Designing a minibinder against a C_GCAxxG_C_C family protein

The target is a C_GCAxxG_C_C family protein from the Cyanobacteriota/Melainabacteria group.

Target sequence: MHHQKAKNIFLGRDGEIRGNCAEAVLRAFKDTMGVEENLLALAKGHGGGRAPEGYCGAYYVAKLLIEKYCCLEKTQEFEQYFKELASSLKCNEIRQARKLSCVGCVEKAAEFIATARTNKMRAQLPNLS

Starting binder sequence: VKKQIMKIMDKAIPMIMEMLVEGKSEKKIKRAVKKYMRKNFKALAKKHPKKAKKIKRDLKAANKWVDRMVHSQLN

This is the structural model for those sequences.
Amino acid sequence: MHHQKAKNIFLGRDGEIRGNCAEAVLRAFKDTMGVEENLLALAKGHGGGRAPEGYCGAYYVAKLLIEKYCCLEKTQEFEQYFKELASSLKCNEIRQARKLSCVGCVEKAAEFIATARTNKMRAQLPNLS
Amino acid sequence: VKKQIMKIMDKAIPMIMEMLVEGKSEKKIKRAVKKYMRKNFKALAKKHPKKAKKIKRDLKAANKWVDRMVHSQLN
């Protein structure tokens, strides 16, 4: 699904051109969330802990997508979800803890976004009856 | 009947998400999901002829929901 596509981009598998962790998350949703080209260009510089304040690139760009397409409550839920899985939001701390790999961070960030989108669609089902 | 309609609608959500991952156009996604809706709602109306008019109204609401959701997911 979206998380598998993000994983394939990060690893350069299934015909995908390899990208860093930030690029992988953004490109997995590029055709489906209106991801702007300037954001994609910015993501090229945000891999390997180069996101603002040392944030994980996958976390950072996923947070931006959630802010655009969801709400503040979902952003806070994503932060807690990611911290629980990875131990930290900062790239160096995540790597030192070894609780979640870099590809795992990409996969879990993409999975959260996809789940939030399906839940939003389900919440907006029409009143039938 | 309401439970069966909700099941039909719930199954449409993964259909939409899969077609989004595949990179299908907005028009292709809408057409495919509306075809699925029409087939399933028609089958349900045949099983419940006393509620067929209500089921047909629900199909119209479901198709509008498809239009909104596919547009929202791509824009």

Every structure and binding outcome here comes from predicting the interface, not from measuring it.

1. What does M17Y, in the binder's first helix, do to the starting baseline? Computed binding goes down sharply. Met17 lies against the target's Ala114, Arg117, Thr118 and Met121, whereas the tyrosine variant cannot be placed reliably. A flexible methionine probably fits this helical surface better than a broad, rigid ring. The baseline stays.

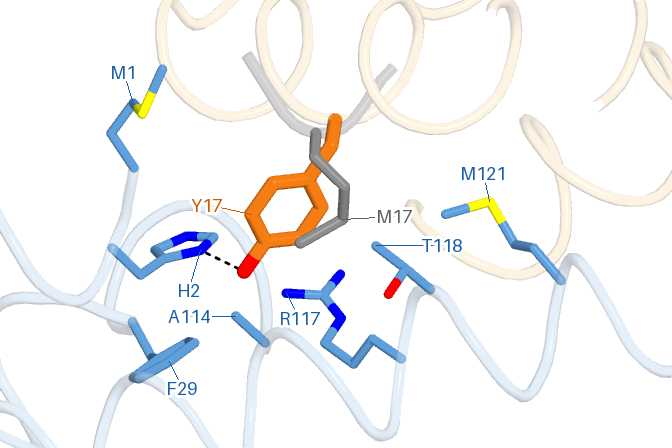
M17Y, with the old side chain gray, the new one orange, and target residues including Ala114, Arg117, Thr118 and Met121 blue. These views use one predicted model apiece and draw its polar contacts as dashes; the text counts only contacts that most of the models share.

2. How does Q73Y, in the binder's C-terminal loop, fare? Computed binding goes down, and the mutation is dropped. Gln73 hydrogen-bonds to the target's Arg117 through both side chain and backbone. Tyrosine may disturb that arrangement, but its model is too uncertain to show how.

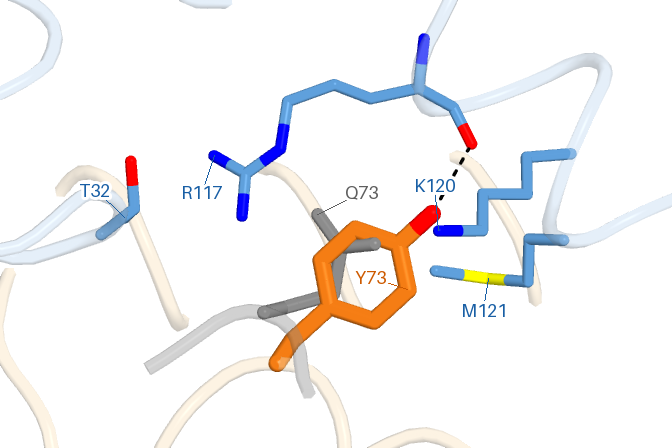
Q73Y beside the target's Thr32, Arg117, Lys120 and Met121.

3. What happens with Q73K? Computed binding goes up, making this the baseline. Lys73 gives up glutamine's bonds to the target's Arg117 and rests on the target's Met33. Elsewhere, the backbones of binder Met69 and Val21 gain hydrogen bonds to target Arg117 and Lys5, respectively. The benefit may come from this wider adjustment, since lysine forms no salt bridge.

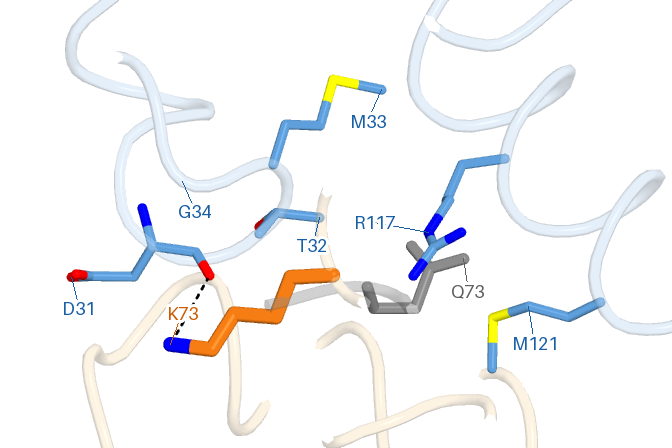
Q73K with target residues Asp31 through Gly34, Arg117 and Met121.

4. Where does I13Y + V21Y take computed binding? Far down, so neither mutation is kept. Binder Ile13 sits against the target's Thr118, Met121 and Arg122, while binder Val21 meets the target's His2 and Lys5. The variant has no dependable bound arrangement. Aromatic rings may crowd these sites, though either mutation could be responsible.

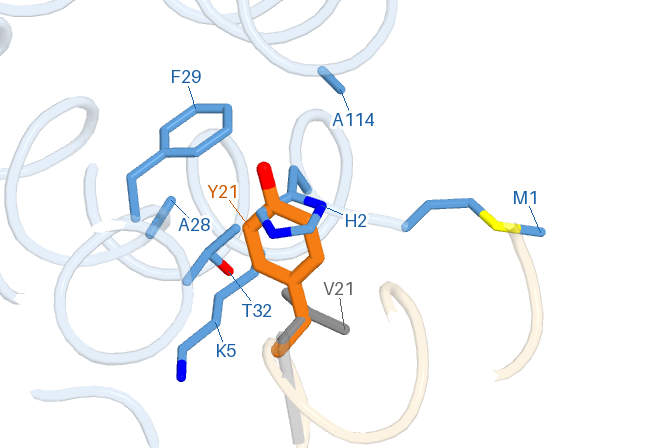
V21Y overlaid on the earlier pose, near the target's Met1, His2, Lys5 and Thr32.

5. What follows from M17L + V21L? Computed binding drops, and the baseline holds. Leu17 keeps the target's Thr118 and Met121 but loses methionine's contacts with His2, Ala114 and Arg117. Leu21 adds the target's Met1 but loses the backbone bond to Lys5, and binder Met69 loses its bond to target Arg117. Leucine's shorter reach at position 17 is a plausible cause, although this round does not isolate it.

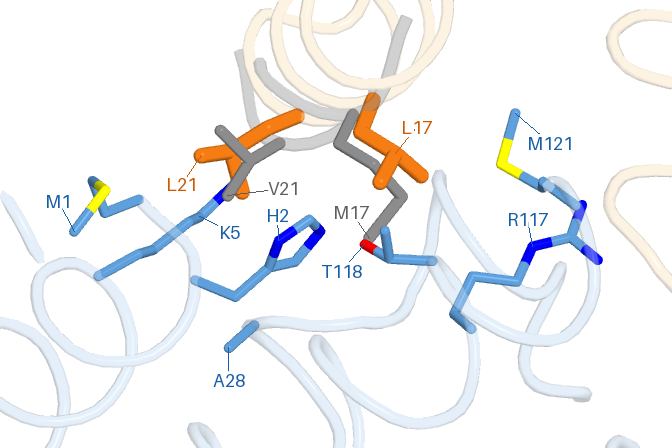
M17L + V21L among the target's Met1, His2, Lys5, Arg117, Thr118 and Met121.

6. How does V21Q + K73S compare with the baseline? It sends computed binding steeply down and is discarded. The pair replaces valine against the target's His2 and Lys5 and lysine against its Met33. Serine may be too short to stand in for lysine, but no trustworthy model of the complex emerges, and the two effects cannot be separated.

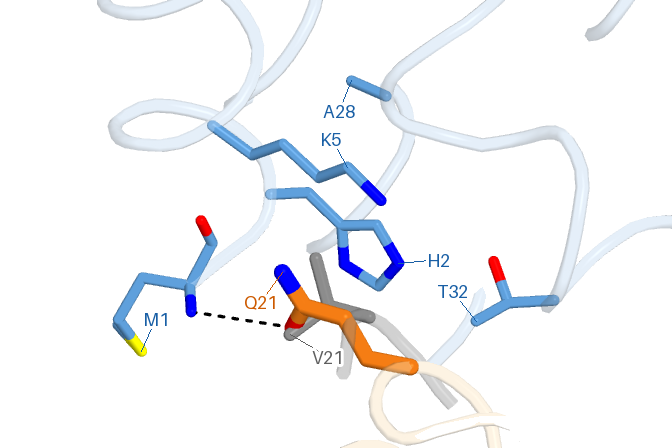
V21Q near the target's Met1, His2, Lys5, Ala28 and Thr32.

7. What is the effect of V21S + W65Y? Computed binding rises, and both mutations enter the baseline. Ser21 adds a hydrogen bond to the backbone of the target's Met1, which valine's side chain cannot make. In the binder's third helix, Tyr65 preserves tryptophan's bond to the target's Met121 backbone, loses the one to Gln124, and lies along Gln124, Leu125 and Pro126. Binder Lys73 also gains a backbone bond with target Gly34. Either mutation, or both, could supply the gain.

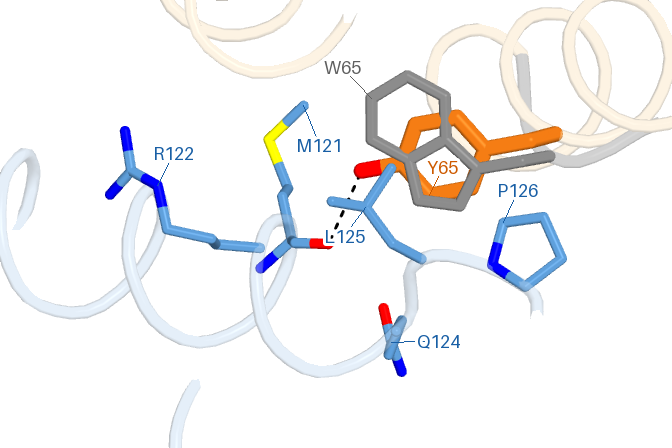
W65Y beside the target's Met121, Gln124, Leu125 and Pro126.

8. Does S72Y move computed binding? It stays about level, so Ser72 remains. Serine's hydrogen bond to the target's Arg117 gives way to a ring that only grazes the target's Thr32 and Tyr69. Binder Met69 regains its bond to Arg117, while binder Lys73 loses its bond to target Gly34. These gains and losses may roughly cancel.

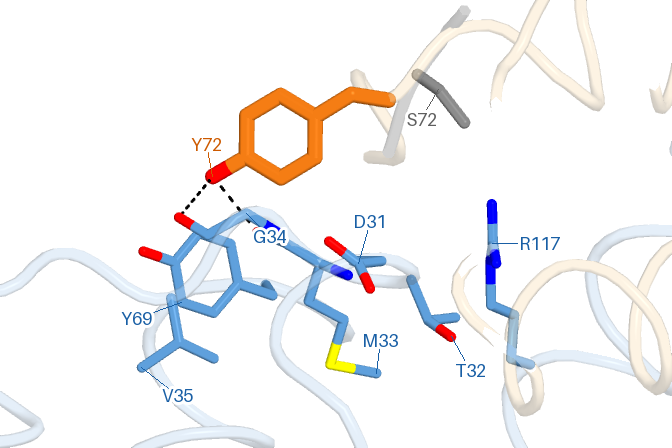
S72Y with the target's Thr32, Met33, Tyr69 and Arg117.

9. What comes of D58T, in the binder's third helix? Computed binding falls a long way, and aspartate stays. Asp58 touches Leu128 and Ser129 at the target's C-terminus and hydrogen-bonds to the Ser129 backbone. Branched, neutral threonine may be unable to hold this tail as the carboxylate does, though the variant's placement is uncertain.

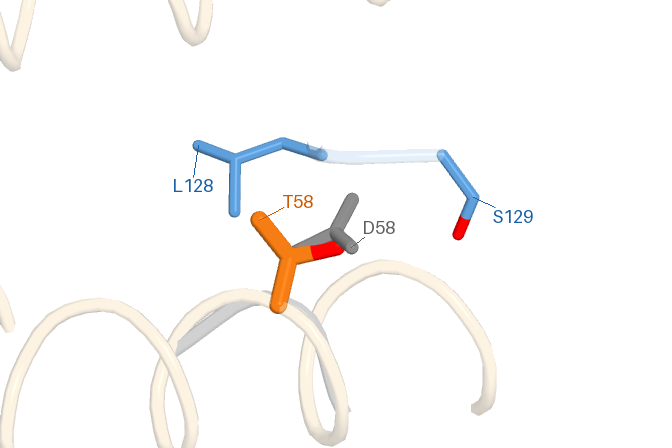
D58T overlaid on the earlier pose, beside the target's Leu128 and Ser129.

10. How does the design respond to K73V? With a large drop in computed binding, which leaves lysine in the baseline. Lys73 contacts the target's Thr32 and pairs backbone to backbone with its Gly34. Val73 loses both, making only a backbone bond to the target's Arg117. A short, branched residue seems poorly suited to holding the binder's loop against this patch.

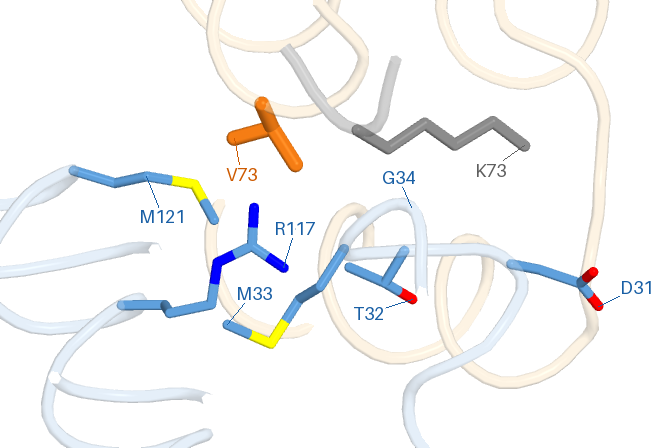
K73V near target residues Asp31 through Gly34 and Arg117.

11. Which way does M17V shift computed binding? Strongly down, and the baseline is unchanged. Met17 currently spans the target's Thr32, Ala114, Arg117 and Met121, while the valine variant finds no convincing position. Valine is also hydrophobic, so length and shape probably matter here as well.

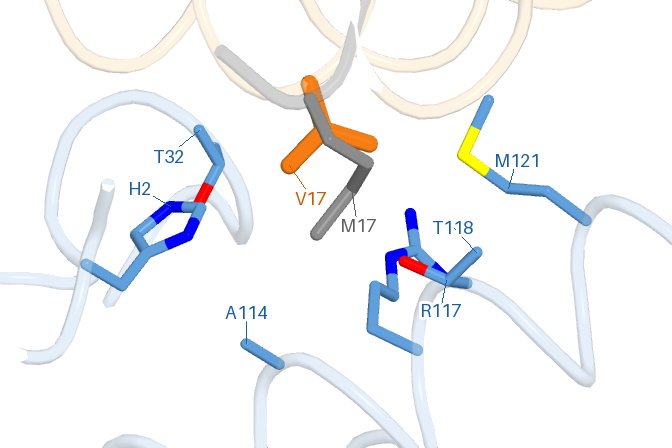
M17V among the target's Thr32, Ala114, Arg117 and Met121.

12. What does S21G do? Computed binding goes down, so serine is retained. Ser21 hydrogen-bonds to the target's Met1 and Lys5, whereas Gly21 loses both bonds and merely brushes the target's His2, Lys5 and Thr32. The missing hydroxyl is a likely cause, and glycine may also loosen the end of the helix.

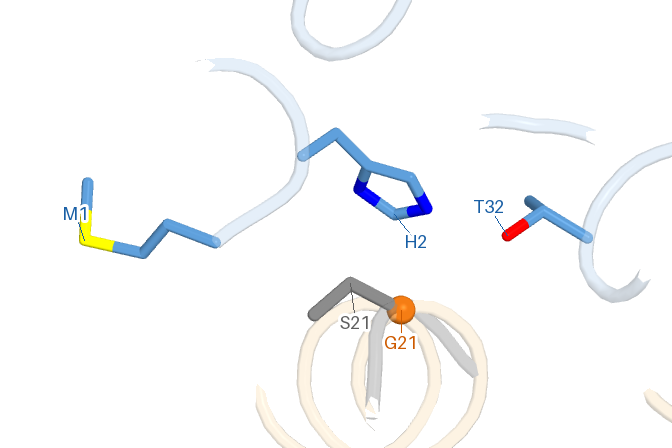
S21G beside the target's Met1, His2 and Thr32.

13. How does G23L + D58G turn out? Computed binding plunges, and the pair is set aside. Binder Gly23 scarcely reaches the target's Asp31, while binder Asp58 holds the target's Leu128 and Ser129. The variant cannot be positioned with confidence. Losing aspartate would fit round 9 as an explanation, but leucine may contribute too.

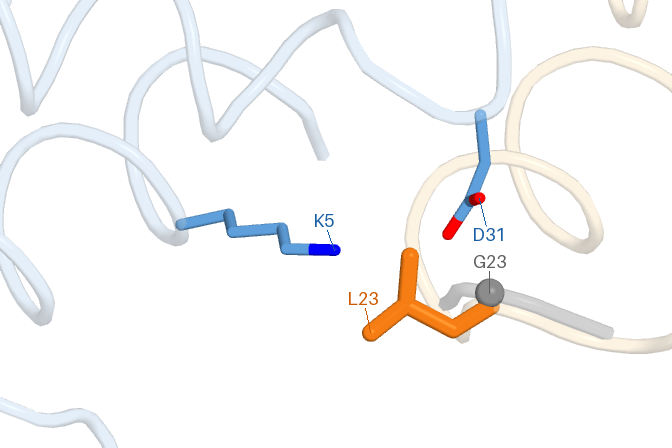
G23L overlaid on the earlier pose, near the target's Lys5 and Asp31.

14. What results from G23H + N75F? Computed binding goes up, and the pair joins the baseline. Where Asn75 only skims the surface, Phe75 settles among the target's Met33, Ile66, Tyr69, Cys70, Ile113, Ala116, Arg117 and Lys120, adding a backbone bond with Tyr69. His23 reaches beyond glycine to lean on the target's Asp31 and hydrogen-bond to its Arg27 backbone. The backbones of binder Met69 and Ser72 also gain bonds to target Arg117. Filling a largely hydrophobic pocket with a ring plausibly helps, but neither mutation is tested alone.

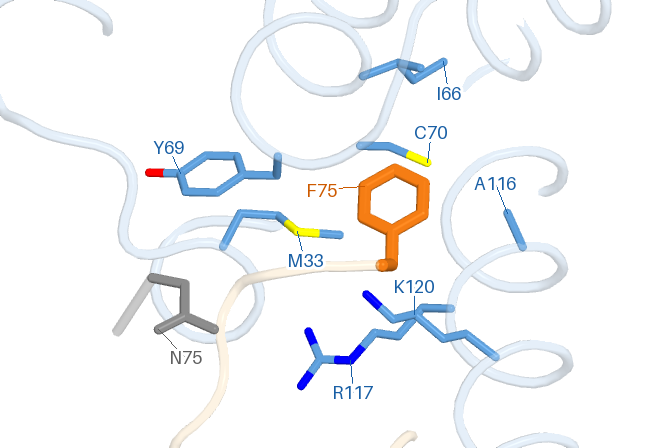
N75F, with the old binder overlaid on the new pose, among the target's Met33, Ile66, Tyr69, Cys70 and Ala116.

15. What happens to computed binding with M17G? It goes down heavily, and methionine stays. Glycine removes the side chain that connects the target's His2 with its Ala114, Arg117 and Met121. This presumably leaves a gap in the interface, although the model is too unsure to show it.

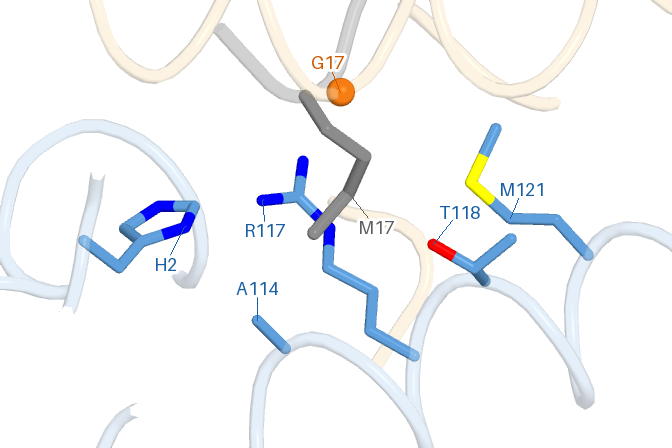
M17G with the target's His2, Ala114, Arg117, Thr118 and Met121.

16. How does S72E + K73Y fare? Computed binding ends up far below the baseline, so neither is adopted. Ser72 bonds through its backbone to the target's Arg117. Lys73 bonds to the target's Asp31 backbone and touches its Met33, Gly34 and Tyr69. The variant yields no reliable contacts to compare. Tyrosine at position 73 also lowers computed binding in round 2, but glutamate's share is unknown.

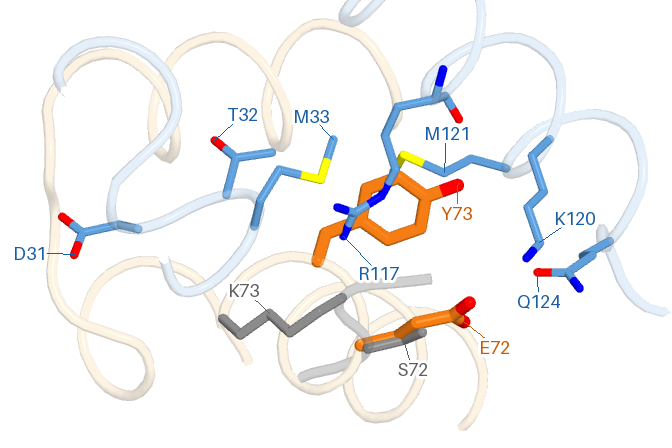
S72E + K73Y overlaid on the earlier pose, near the target's Asp31, Thr32, Met33, Arg117 and Lys120.

The best design is the baseline from round 14. It carries V21S + G23H + W65Y + Q73K + N75F, its interface is confidently predicted, and its computed binding is far above that of the start.

Final binder sequence: VKKQIMKIMDKAIPMIMEMLSEHKSEKKIKRAVKKYMRKNFKALAKKHPKKAKKIKRDLKAANKYVDRMVHSKLF

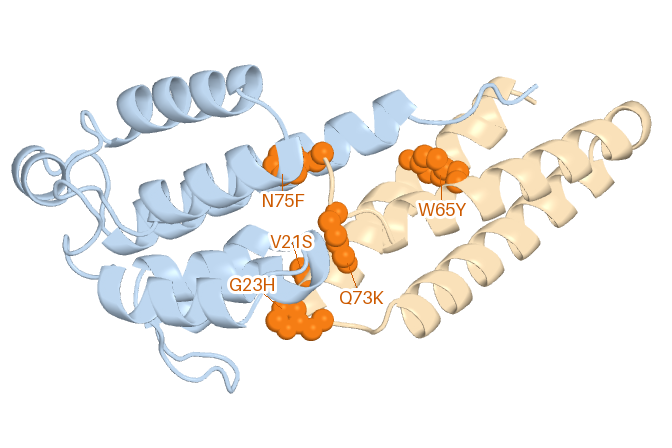
The final complex, with the target pale blue, the binder pale orange, and side chains that differ from the start as orange spheres.

The predictions favor a hydrophobic binder face around the target's Met121, built from Ile13, Ile16, Met17 and Met69. Position 17 appears to need methionine's long, flexible side chain, since tyrosine, valine and glycine each lower computed binding greatly. Along the target's tail, the favored binder residues are Asp58, bonding to target Ser129, and Tyr65, whose ring covers target Leu125 and Pro126. Near the target's N-terminus, a small hydrogen-bonding serine suits binder position 21.

In the binder's loops, the predictions favor long, flexible Lys73 beside target residues Asp31 through Gly34. They also favor, as a pair, aromatic Phe75 in the hydrophobic pocket and hydrogen-bonding His23 by the target's Arg27. They argue against replacing the binder's Met17 or Asp58, against glycine at 21, and against valine or tyrosine at 73. Tyrosines at 13 and 21 together are also disfavored, and one at 72 brings no predicted gain.